The nanobody covers a surface of a bacterial OB-fold domain-containing protein where a short helix lies beside a pair of strands and the loop that joins them. Hydrophobic side chains line the space between helix and strand, while the neighbouring strand faces carry a mixture of polar and nonpolar groups. All structures and binding effects described here are model predictions, and experiments might show otherwise.

Target sequence: MPAEDSAEKPLIQLREILSQTAEKGDATISGVVIKRISPGNYLIHDGTGTLEVDIPHHKLPPGGLLPHTPIRLQGVIQHDGNESLEIDVDTIHWSF

Starting nanobody: QVQLQESGGGLVQAGGSLTLSCAVSGLIFSINAIGWFRQAPGKEREFVAAISWRGGSTYYTDSVKGRFTISRDNAKNTVFLQMNSLKPEDTAVYYCAADLHVGPGPVDNEAYYIYWGQGTQVTVSS

Predicted structure:
Amino acid sequence: MPAEDSAEKPLIQLREILSQTAEKGDATISGVVIKRISPGNYLIHDGTGTLEVDIPHHKLPPGGLLPHTPIRLQGVIQHDGNESLEIDVDTIHWSF
Amino acid sequence: QVQLQESGGGLVQAGGSLTLSCAVSGLIFSINAIGWFRQAPGKEREFVAAISWRGGSTYYTDSVKGRFTISRDNAKNTVFLQMNSLKPEDTAVYYCAADLHVGPGPVDNEAYYIYWGQGTQVTVSS
Repeated sequence: MPAEDSAEKPLIQLREILSQTAEKGDATISGVVIKRISPGNYLIHDGTGTLEVDIPHHKLPPGGLLPHTPIRLQGVIQHDGNESLEIDVDTIHWSF
Repeated sequence: QVQLQESGGGLVQAGGSLTLSCAVSGLIFSINAIGWFRQAPGKEREFVAAISWRGGSTYYTDSVKGRFTISRDNAKNTVFLQMNSLKPEDTAVYYCAADLHVGPGPVDNEAYYIYWGQGTQVTVSS
């Protein structure tokens, strides 16, 4: 039970980033894999938006992540160079 | 979920005009962009035009620039594709689609569009 992954960082919805209403700071996003866009690059859906994540090949299971695989992302919500909100993902967890 | 319903397709002579509509409902506050794609018989689907939901920036593939205009009705959550100076090579099924991705990224790449309408046929006769 990975208590430090979920208990310490607020769960947010991607819609909050898309609508520019999210608070900056630590965040957790909980969703599922939709598809692979390219090697090591996956599109994730949390029910309110999508996010592209890059996973080094050596960390992937054989055959990569399958659609509908539950996935949890942790990172930091911050401004990009254009004042738009983005999330900088630093931790990715999936389980089978 | 985002629901998309296209309308306005039909048969038109070369040089003519049509306006396509895309009625958008559901998770509208989650939309990053609405795009139009088209697929001619025997060809792969290709990007036509897109409009950013916030800010209203527009994007076009080269072959339609100057002829097609994408716009949005602020009050009705409807996106339009005005197609002028139509050519036989514009014949295709036209789809609207929704992109909900976070962050900067291409609006012309169909891989990021996860909700799609059923399509509307446009036929341009010579």

Residues are numbered sequentially along each chain, without an antibody numbering scheme. At the start, the binder's CDR3 runs along the target strand from Thr50 to Glu52, while CDR1 and CDR2 approach the helix and the loop around Thr48. Every mutation is in the binder.

## Mutant 1: positions 27 and 111

In the presence of Leu27 to Asn and Ala111 to Val, predicted binding to the target appears enhanced. Val111 in CDR3 keeps alanine's backbone hydrogen bond to the target's Lys35, and its branched side chain adds packing against Lys35 and Ile37. In CDR1, Asn27 grazes the target's Arg15 where leucine grazed Gly47, and the binder's Phe29 now rests on that arginine. The extra nonpolar contact may help, although neither mutation is tested alone. Both are carried forward.

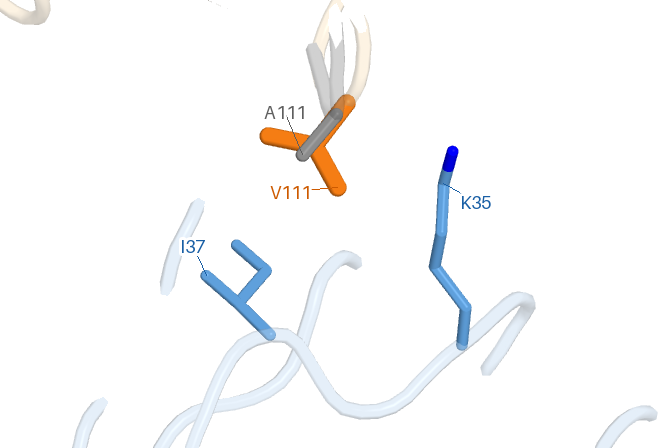
Ala111 to Val is shown near the target's Lys35 and Ile37, with the old side chain gray, the new one orange and target residues blue. These views use one predicted model apiece and draw its polar contacts as dashes; a bond that most other predictions lack is treated as absent in the text.

## Mutant 2: positions 27, 54 and 115

If the binder takes on Asn27 to Pro, Arg54 to Tyr and Tyr115 to His, its engagement with the target will likely be severely impaired. Position 54 in CDR2 trades the target's Gln20 for Leu18, Pro27 has no stable contact, and His115 stays only marginally near the target's His45. The binder's Val102 loses its packing with the target's Leu18 and Leu51, suggesting that the hydrophobic centre of the interface is disturbed. The mutant is dropped.

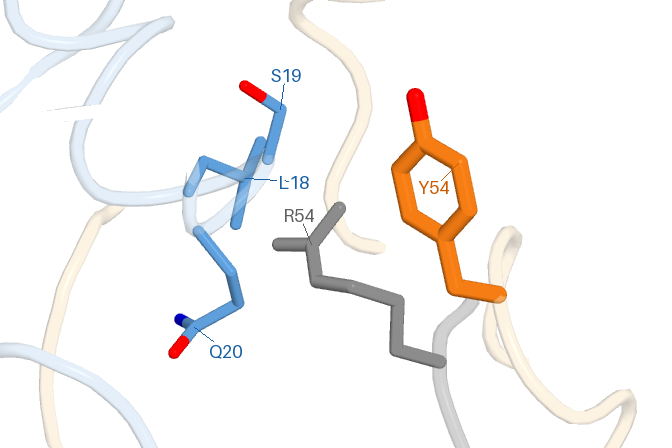
Arg54 to Tyr is shown with the target's Leu18, Ser19 and Gln20.

## Mutant 3: positions 29, 30 and 114

If Phe29 to Ser, Ser30 to Gly and Ile114 to Tyr are applied, binding is predicted to fall sharply. The smaller CDR1 residues give up packing with the target's Arg15 and a hydrogen bond to its Thr48 backbone. Tyr114 adds contact with the target's Ile34 and a hydrogen bond to His45, but the binder's Leu100 leaves the target's Gly49, and Val111 loses its bond to Lys35. These losses may outweigh the gains, and the mutations are not retained.

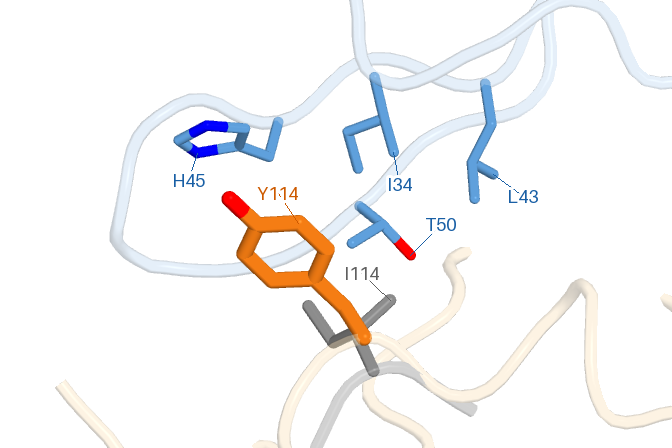
Ile114 to Tyr is shown among the target's Ile34, Leu43, His45 and Thr50.

## Mutant 4: positions 29, 30 and 105

When Phe29 to Ser, Ser30 to Gly and Gly105 to Arg are introduced, the modelled complex is tighter. CDR1 gives up the same contacts as in mutant 3, so those losses cannot alone explain that result. Here the binder's Leu100 moves from the target's Gly49 to Leu18, a better hydrophobic partner, while His101 bonds to Thr50 through its side chain instead of its backbone and rests against Glu52. Neither glycine nor arginine at 105 holds a lasting contact, so any contribution there is probably indirect. This becomes the best design so far.

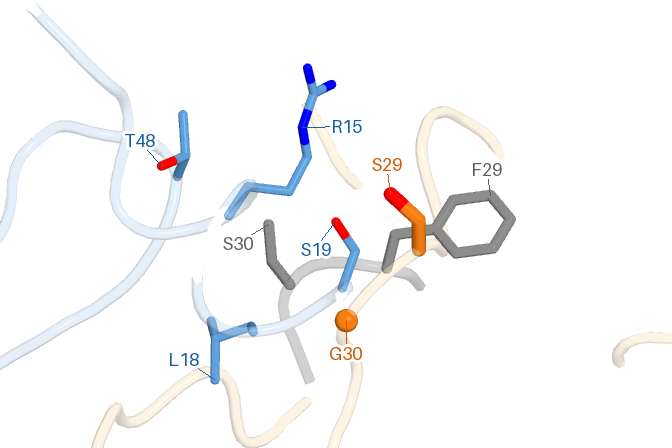
Phe29 to Ser and Ser30 to Gly are shown beside the target's Arg15, Leu18, Ser19 and Thr48.

## Mutant 5: positions 29, 102 and 115

If Ser29 to Asn, Val102 to Gly and Tyr115 to Ala go ahead, the best design so far is expected to remain by far the better binder. The mutant has no reliable modelled pose, so only the former contacts offer clues. Val102 sits among the target's Leu14, Ile17, Leu18 and Leu51, and glycine would leave this hydrophobic pocket empty. Alanine also cannot supply Tyr115's hydrogen bond to the target's Gly47 backbone.

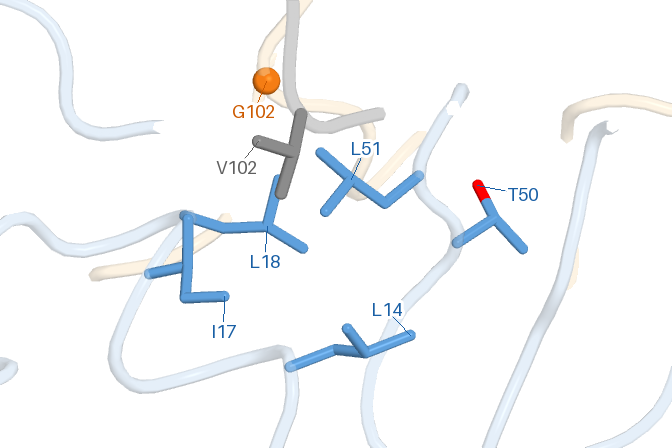
Val102 to Gly is shown with the target's Leu14, Ile17, Leu18, Thr50 and Leu51.

## Mutant 6: positions 29, 30 and 100

With Ser29 to Phe, Gly30 to Gln and Leu100 to Ile present, predicted binding appears diminished. Gln30 hydrogen-bonds to the target's Thr48 backbone, while Phe29 only skims the helix. Ile100 preserves backbone pairing with the target's Thr50 but lies against Gly49 and Thr50 instead of Leu18. The binder's Ile114 also loses the target's His45 and Gly47. The new polar contact apparently does not compensate, and the mutant is set aside.

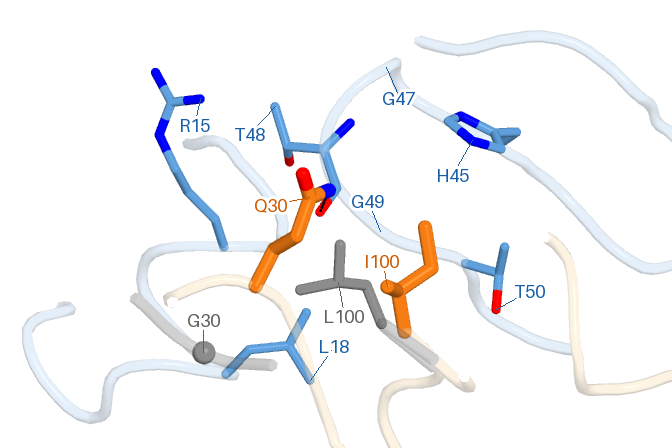
Leu100 to Ile and Gly30 to Gln are shown near the target's Arg15, Leu18, His45 and Gly47 to Thr50.

## Mutant 7: positions 30, 32 and 100

Should the binder acquire Gly30 to Pro, Asn32 to Asp and Leu100 to Val, its engagement will likely be greatly impaired. No dependable placement emerges. Valine may be too short to reach the target's Leu18 as Leu100 does, while proline constrains CDR1 and aspartate puts a charge near that same hydrophobic residue. Any of these could contribute, and none is kept.

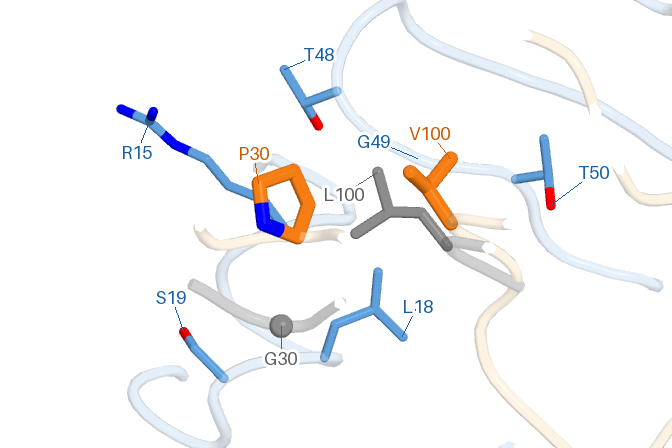
Leu100 to Val and Gly30 to Pro are shown with the target's Arg15, Leu18, Ser19 and Thr48 to Thr50.

## Mutant 8: positions 29, 30 and 102

Applying Ser29 to Phe, Gly30 to Ser and Val102 to Ile is predicted to lower binding substantially. Ile102 retains valine's pocket partners and its backbone bond to the target's Thr50, and Ser30 gains contact with the target's Arg15 and Leu18. However, the binder's Ile114 again loses the target's His45 and Gly47. The larger residues may shift the binder, but the contacts do not explain so large a decline. The mutant is discarded.

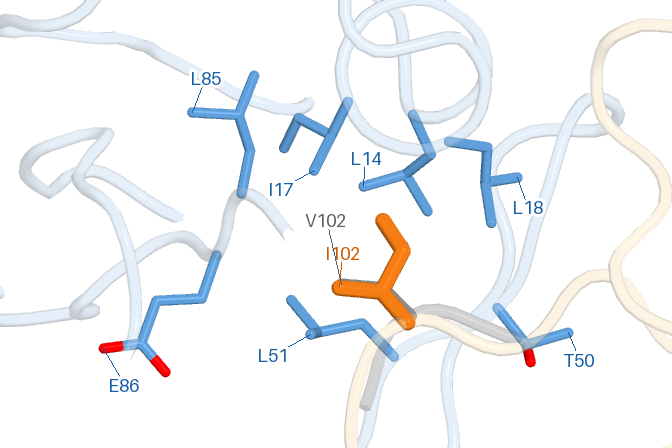
Val102 to Ile is shown amid the target's Leu14, Ile17, Leu18, Thr50 and Leu51.

## Mutant 9: positions 30, 111 and 112

When Gly30 to Trp, Val111 to Ile and Tyr112 to Phe are introduced, the complex is predicted to be much weaker. Its geometry is uncertain. Before mutation, Val111 and Tyr112 both lie against the target's Leu43, and the tyrosine hydrogen-bonds to Glu52. Phenylalanine lacks the hydroxyl for that bond, and tryptophan at 30 could crowd the target's helix. None of the mutations is adopted.

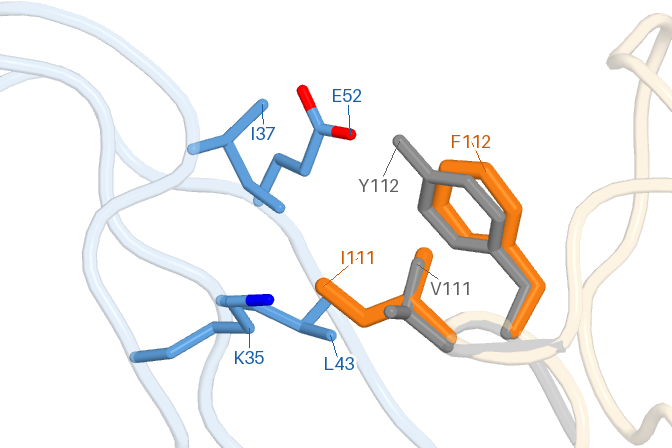
Tyr112 to Phe and Val111 to Ile are overlaid on the earlier design's pose, beside the target's Lys35, Ile37, Leu43 and Glu52.

## Mutant 10: positions 30, 100 and 102

If Gly30 to Thr, Leu100 to Tyr and Val102 to Trp go ahead, the best design so far is expected to bind far better than the mutant. No credible arrangement is found. Leu100 and Val102 share the target's Leu18 and hold their backbones against Thr50. Large aromatic rings probably cannot fit there while preserving this pairing.

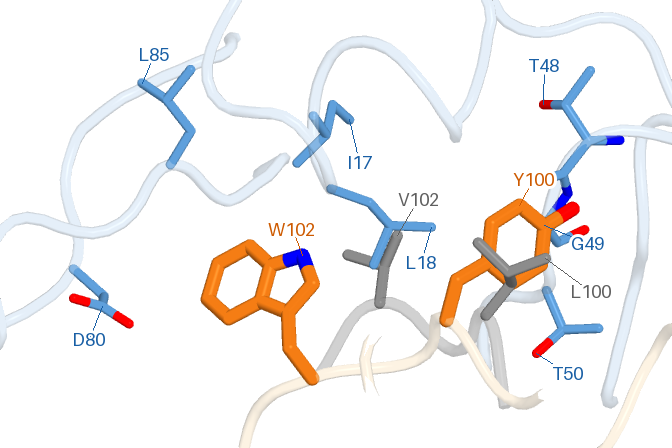
Val102 to Trp and Leu100 to Tyr are overlaid on the earlier design's pose, near the target's Ile17, Leu18 and Thr48 to Thr50.

## Mutant 11: positions 27, 32 and 112

In the presence of Asn27 to Asp, Asn32 to Phe and Tyr112 to Ile, predicted binding appears greatly diminished. The model cannot place this binder with confidence. Isoleucine removes both the ring that covers the target's Leu43 and the hydroxyl that reaches Glu52. The replaced asparagines only brush the target's Arg15 and Leu18, and their share in the outcome is unknown. The set is rejected.

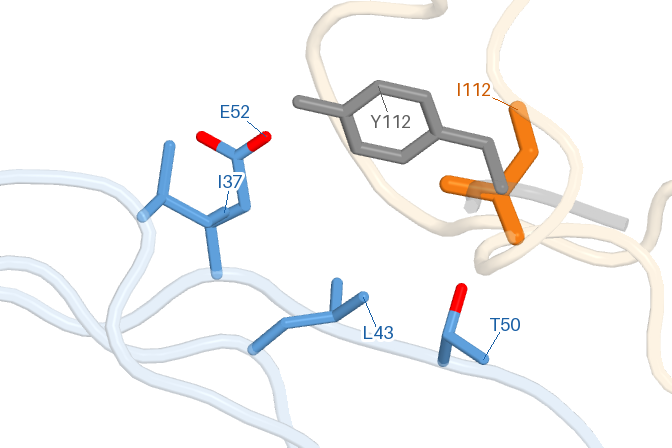
Tyr112 to Ile is shown with the target's Ile37, Leu43, Thr50 and Glu52.

## Mutant 12: positions 52, 114 and 115

If the binder takes on Ser52 to Gly, Ile114 to Tyr and Tyr115 to Ile, its engagement will likely be enhanced. Tyr114 keeps isoleucine's contacts with the target's His45, Gly47, Gly49 and Thr50, extends to Thr48, and hydrogen-bonds to His45 and the Gly47 backbone. Ile115 gives up tyrosine's bond to that glycine, while the binder's framework Gln1 gains one. The binder's position 52 has no persistent contact before or after.

Tyr114 also appears in mutant 3, so its value seems to depend on context. Replacing the adjacent Tyr115 may let it settle against the loop, though no mutant isolates this. All three mutations enter the best design so far.

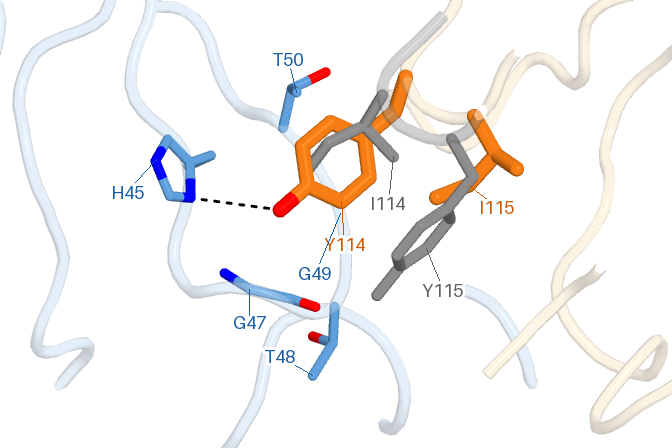
Ile114 to Tyr and Tyr115 to Ile are shown with the target's His45 and Gly47 to Thr50.

## Mutant 13: positions 29, 30 and 112

If Ser29 to Tyr, Gly30 to Phe and Tyr112 to Asn are applied, predicted binding drops steeply. No trustworthy pose results. Aromatic rings replace small residues lying just off the target's Leu18 and Ser19, where they may be hard to accommodate together. Asparagine is probably too short to reproduce Tyr112's contacts with the target's Leu43 and Glu52. The mutant is not pursued.

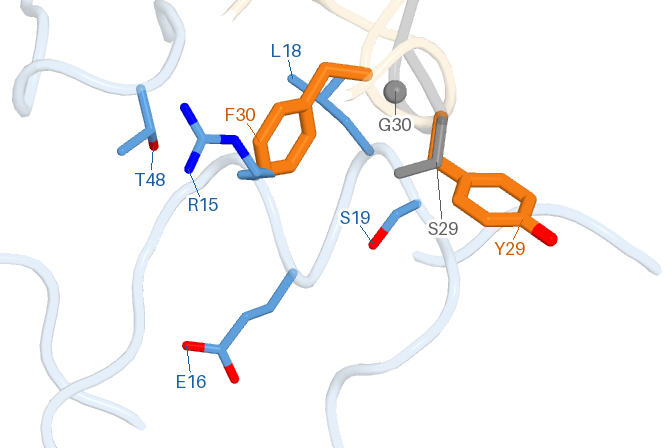
Gly30 to Phe and Ser29 to Tyr are overlaid on the earlier design's pose, by the target's Arg15, Glu16, Leu18, Ser19 and Thr48.

## Mutant 14: positions 29, 30 and 114

When Ser29 to Phe, Gly30 to Ser and Tyr114 to Ile restore the starting residues, the modelled complex is weaker. Ile114 touches only the target's Gly49 and Thr50, losing tyrosine's hydrogen bonds and wider coverage of the loop. Ser30 gains contact with the target's Leu18 as Leu100 loses it, and Asn27 loses its packing with Arg15. Both regions may contribute, and the reversions are dropped.

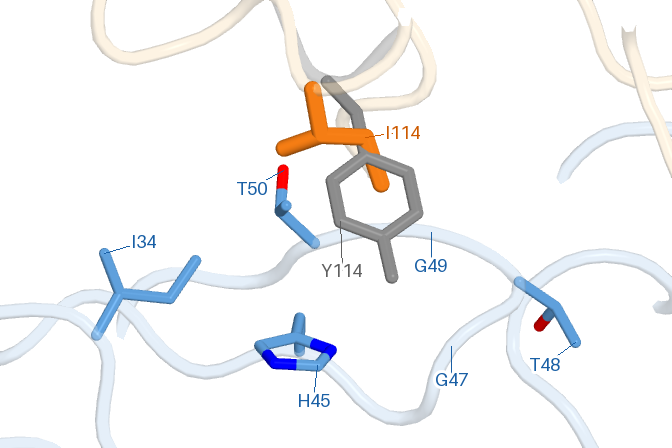
Tyr114 to Ile is shown near the target's Ile34, His45 and Gly47 to Thr50.

## Mutant 15: positions 29, 111 and 114

If Ser29 to Phe, Val111 to Ala and Tyr114 to Ile go ahead, the best design so far is predicted to stay well ahead. Ile114 again lacks the bonds to the target's His45 and Gly47, and Phe29 merely grazes Ser19. Position 111 touches the target only lightly as either residue, though alanine no longer reaches Ile37. The contacts do not fully explain why this decline exceeds that of mutant 14.

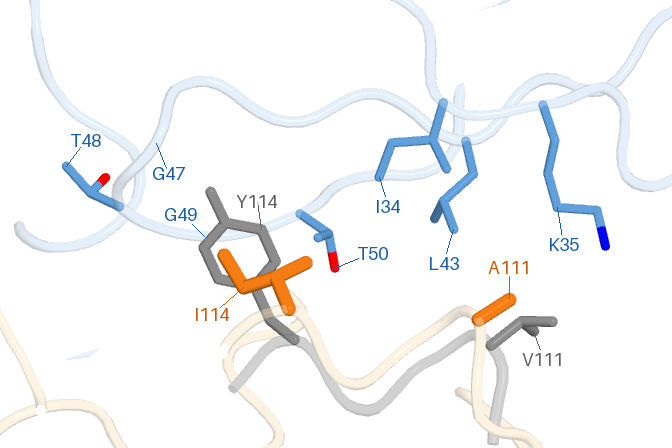
Tyr114 to Ile and Val111 to Ala are shown with the target's Ile34, Lys35, Leu43 and Gly47 to Thr50.

## Mutant 16: positions 30, 32 and 114

With Gly30 to Arg, Asn32 to Val and Tyr114 to Pro present, predicted binding appears strongly diminished. The binder's position is unresolved. Proline cannot provide tyrosine's reach or hydrogen bonds at the target's His45 and Gly47, and it may distort CDR3. Arginine also brings bulk and charge near the target's Leu18. These mutations are left behind.

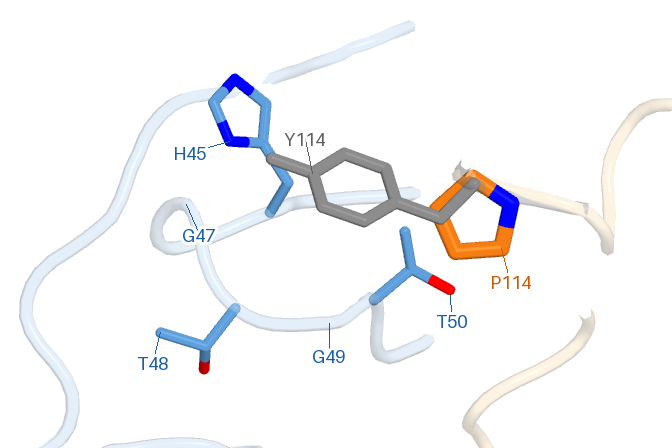
Tyr114 to Pro is overlaid on the earlier design's pose, with the target's His45 and Gly47 to Thr50.

## Mutant 17: positions 101, 102 and 114

If the binder takes on His101 to Arg, Val102 to Gln and Tyr114 to Gln, its engagement will likely be badly impaired. No convincing complex is modelled. Arginine replaces a compact ring lying along the target's Thr50, Leu51 and Glu52. Glutamine would put a polar amide into the hydrophobic pocket at 102 and remove the aromatic cover at 114. Each is a plausible cause, and none is retained.

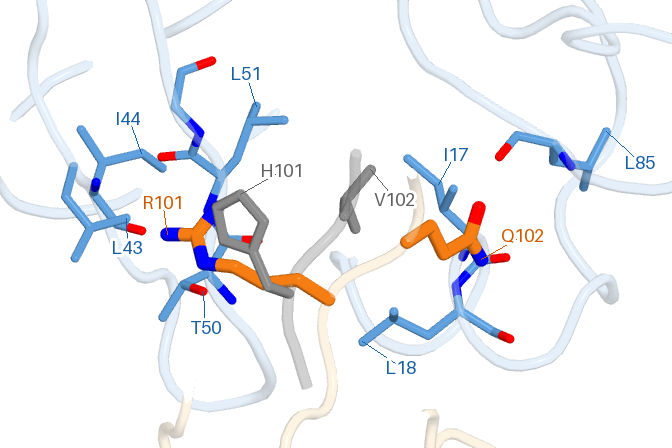
Val102 to Gln and His101 to Arg are overlaid on the earlier design's pose, near the target's Ile17, Leu18, Leu43 and Thr50 to Glu52.

## The resulting design

Mutant 12 is the best design overall, with a confidently modelled interface and predicted binding far better than that of the starting nanobody. It carries Leu27 to Asn, Phe29 to Ser, Ser30 to Gly, Ser52 to Gly, Gly105 to Arg, Ala111 to Val, Ile114 to Tyr and Tyr115 to Ile.

Final sequence: QVQLQESGGGLVQAGGSLTLSCAVSGNISGINAIGWFRQAPGKEREFVAAIGWRGGSTYYTDSVKGRFTISRDNAKNTVFLQMNSLKPEDTAVYYCAADLHVGPRPVDNEVYYYIWGQGTQVTVSS

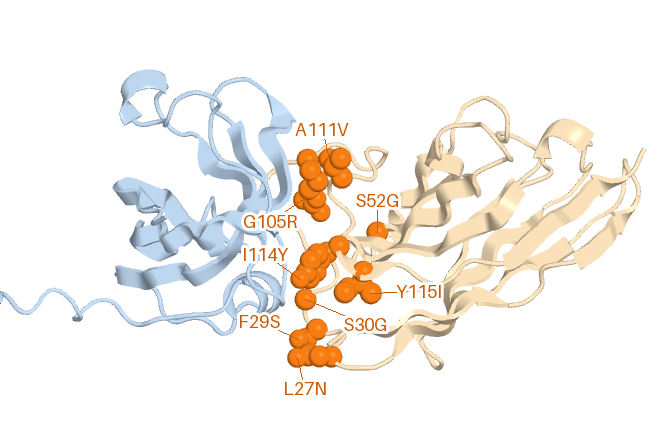
The whole final complex is shown with the target pale blue, the binder pale orange and side chains that differ from the start as orange spheres.

## What the target wants from a binder

Because mutations always come in groups, individual preferences remain inferences. The predictions favor an interface carried by CDR3, with Leu100 and Val102 pairing their backbones with the target's Thr50. Position 100 suits a leucine that reaches the target's Leu18, and 102 a compact hydrophobic side chain among Leu14, Ile17, Leu18 and Leu51. Between them, His101 lies along the target's strand and hydrogen-bonds to Thr50.

Tyrosines combine packing with hydrogen bonding nearby: Tyr112 at the target's Leu43 and Glu52, and Tyr114, when accompanied by Ile115 and Gly52, at the target's His45 and Gly47 loop. In CDR1, the predictions favor Asn27 against the target's Arg15 and small residues at 29 and 30. They argue against emptying, overfilling or adding polarity to the pocket at 102, removing the hydroxyl at 112, and crowding the target's helix with bulky CDR1 side chains.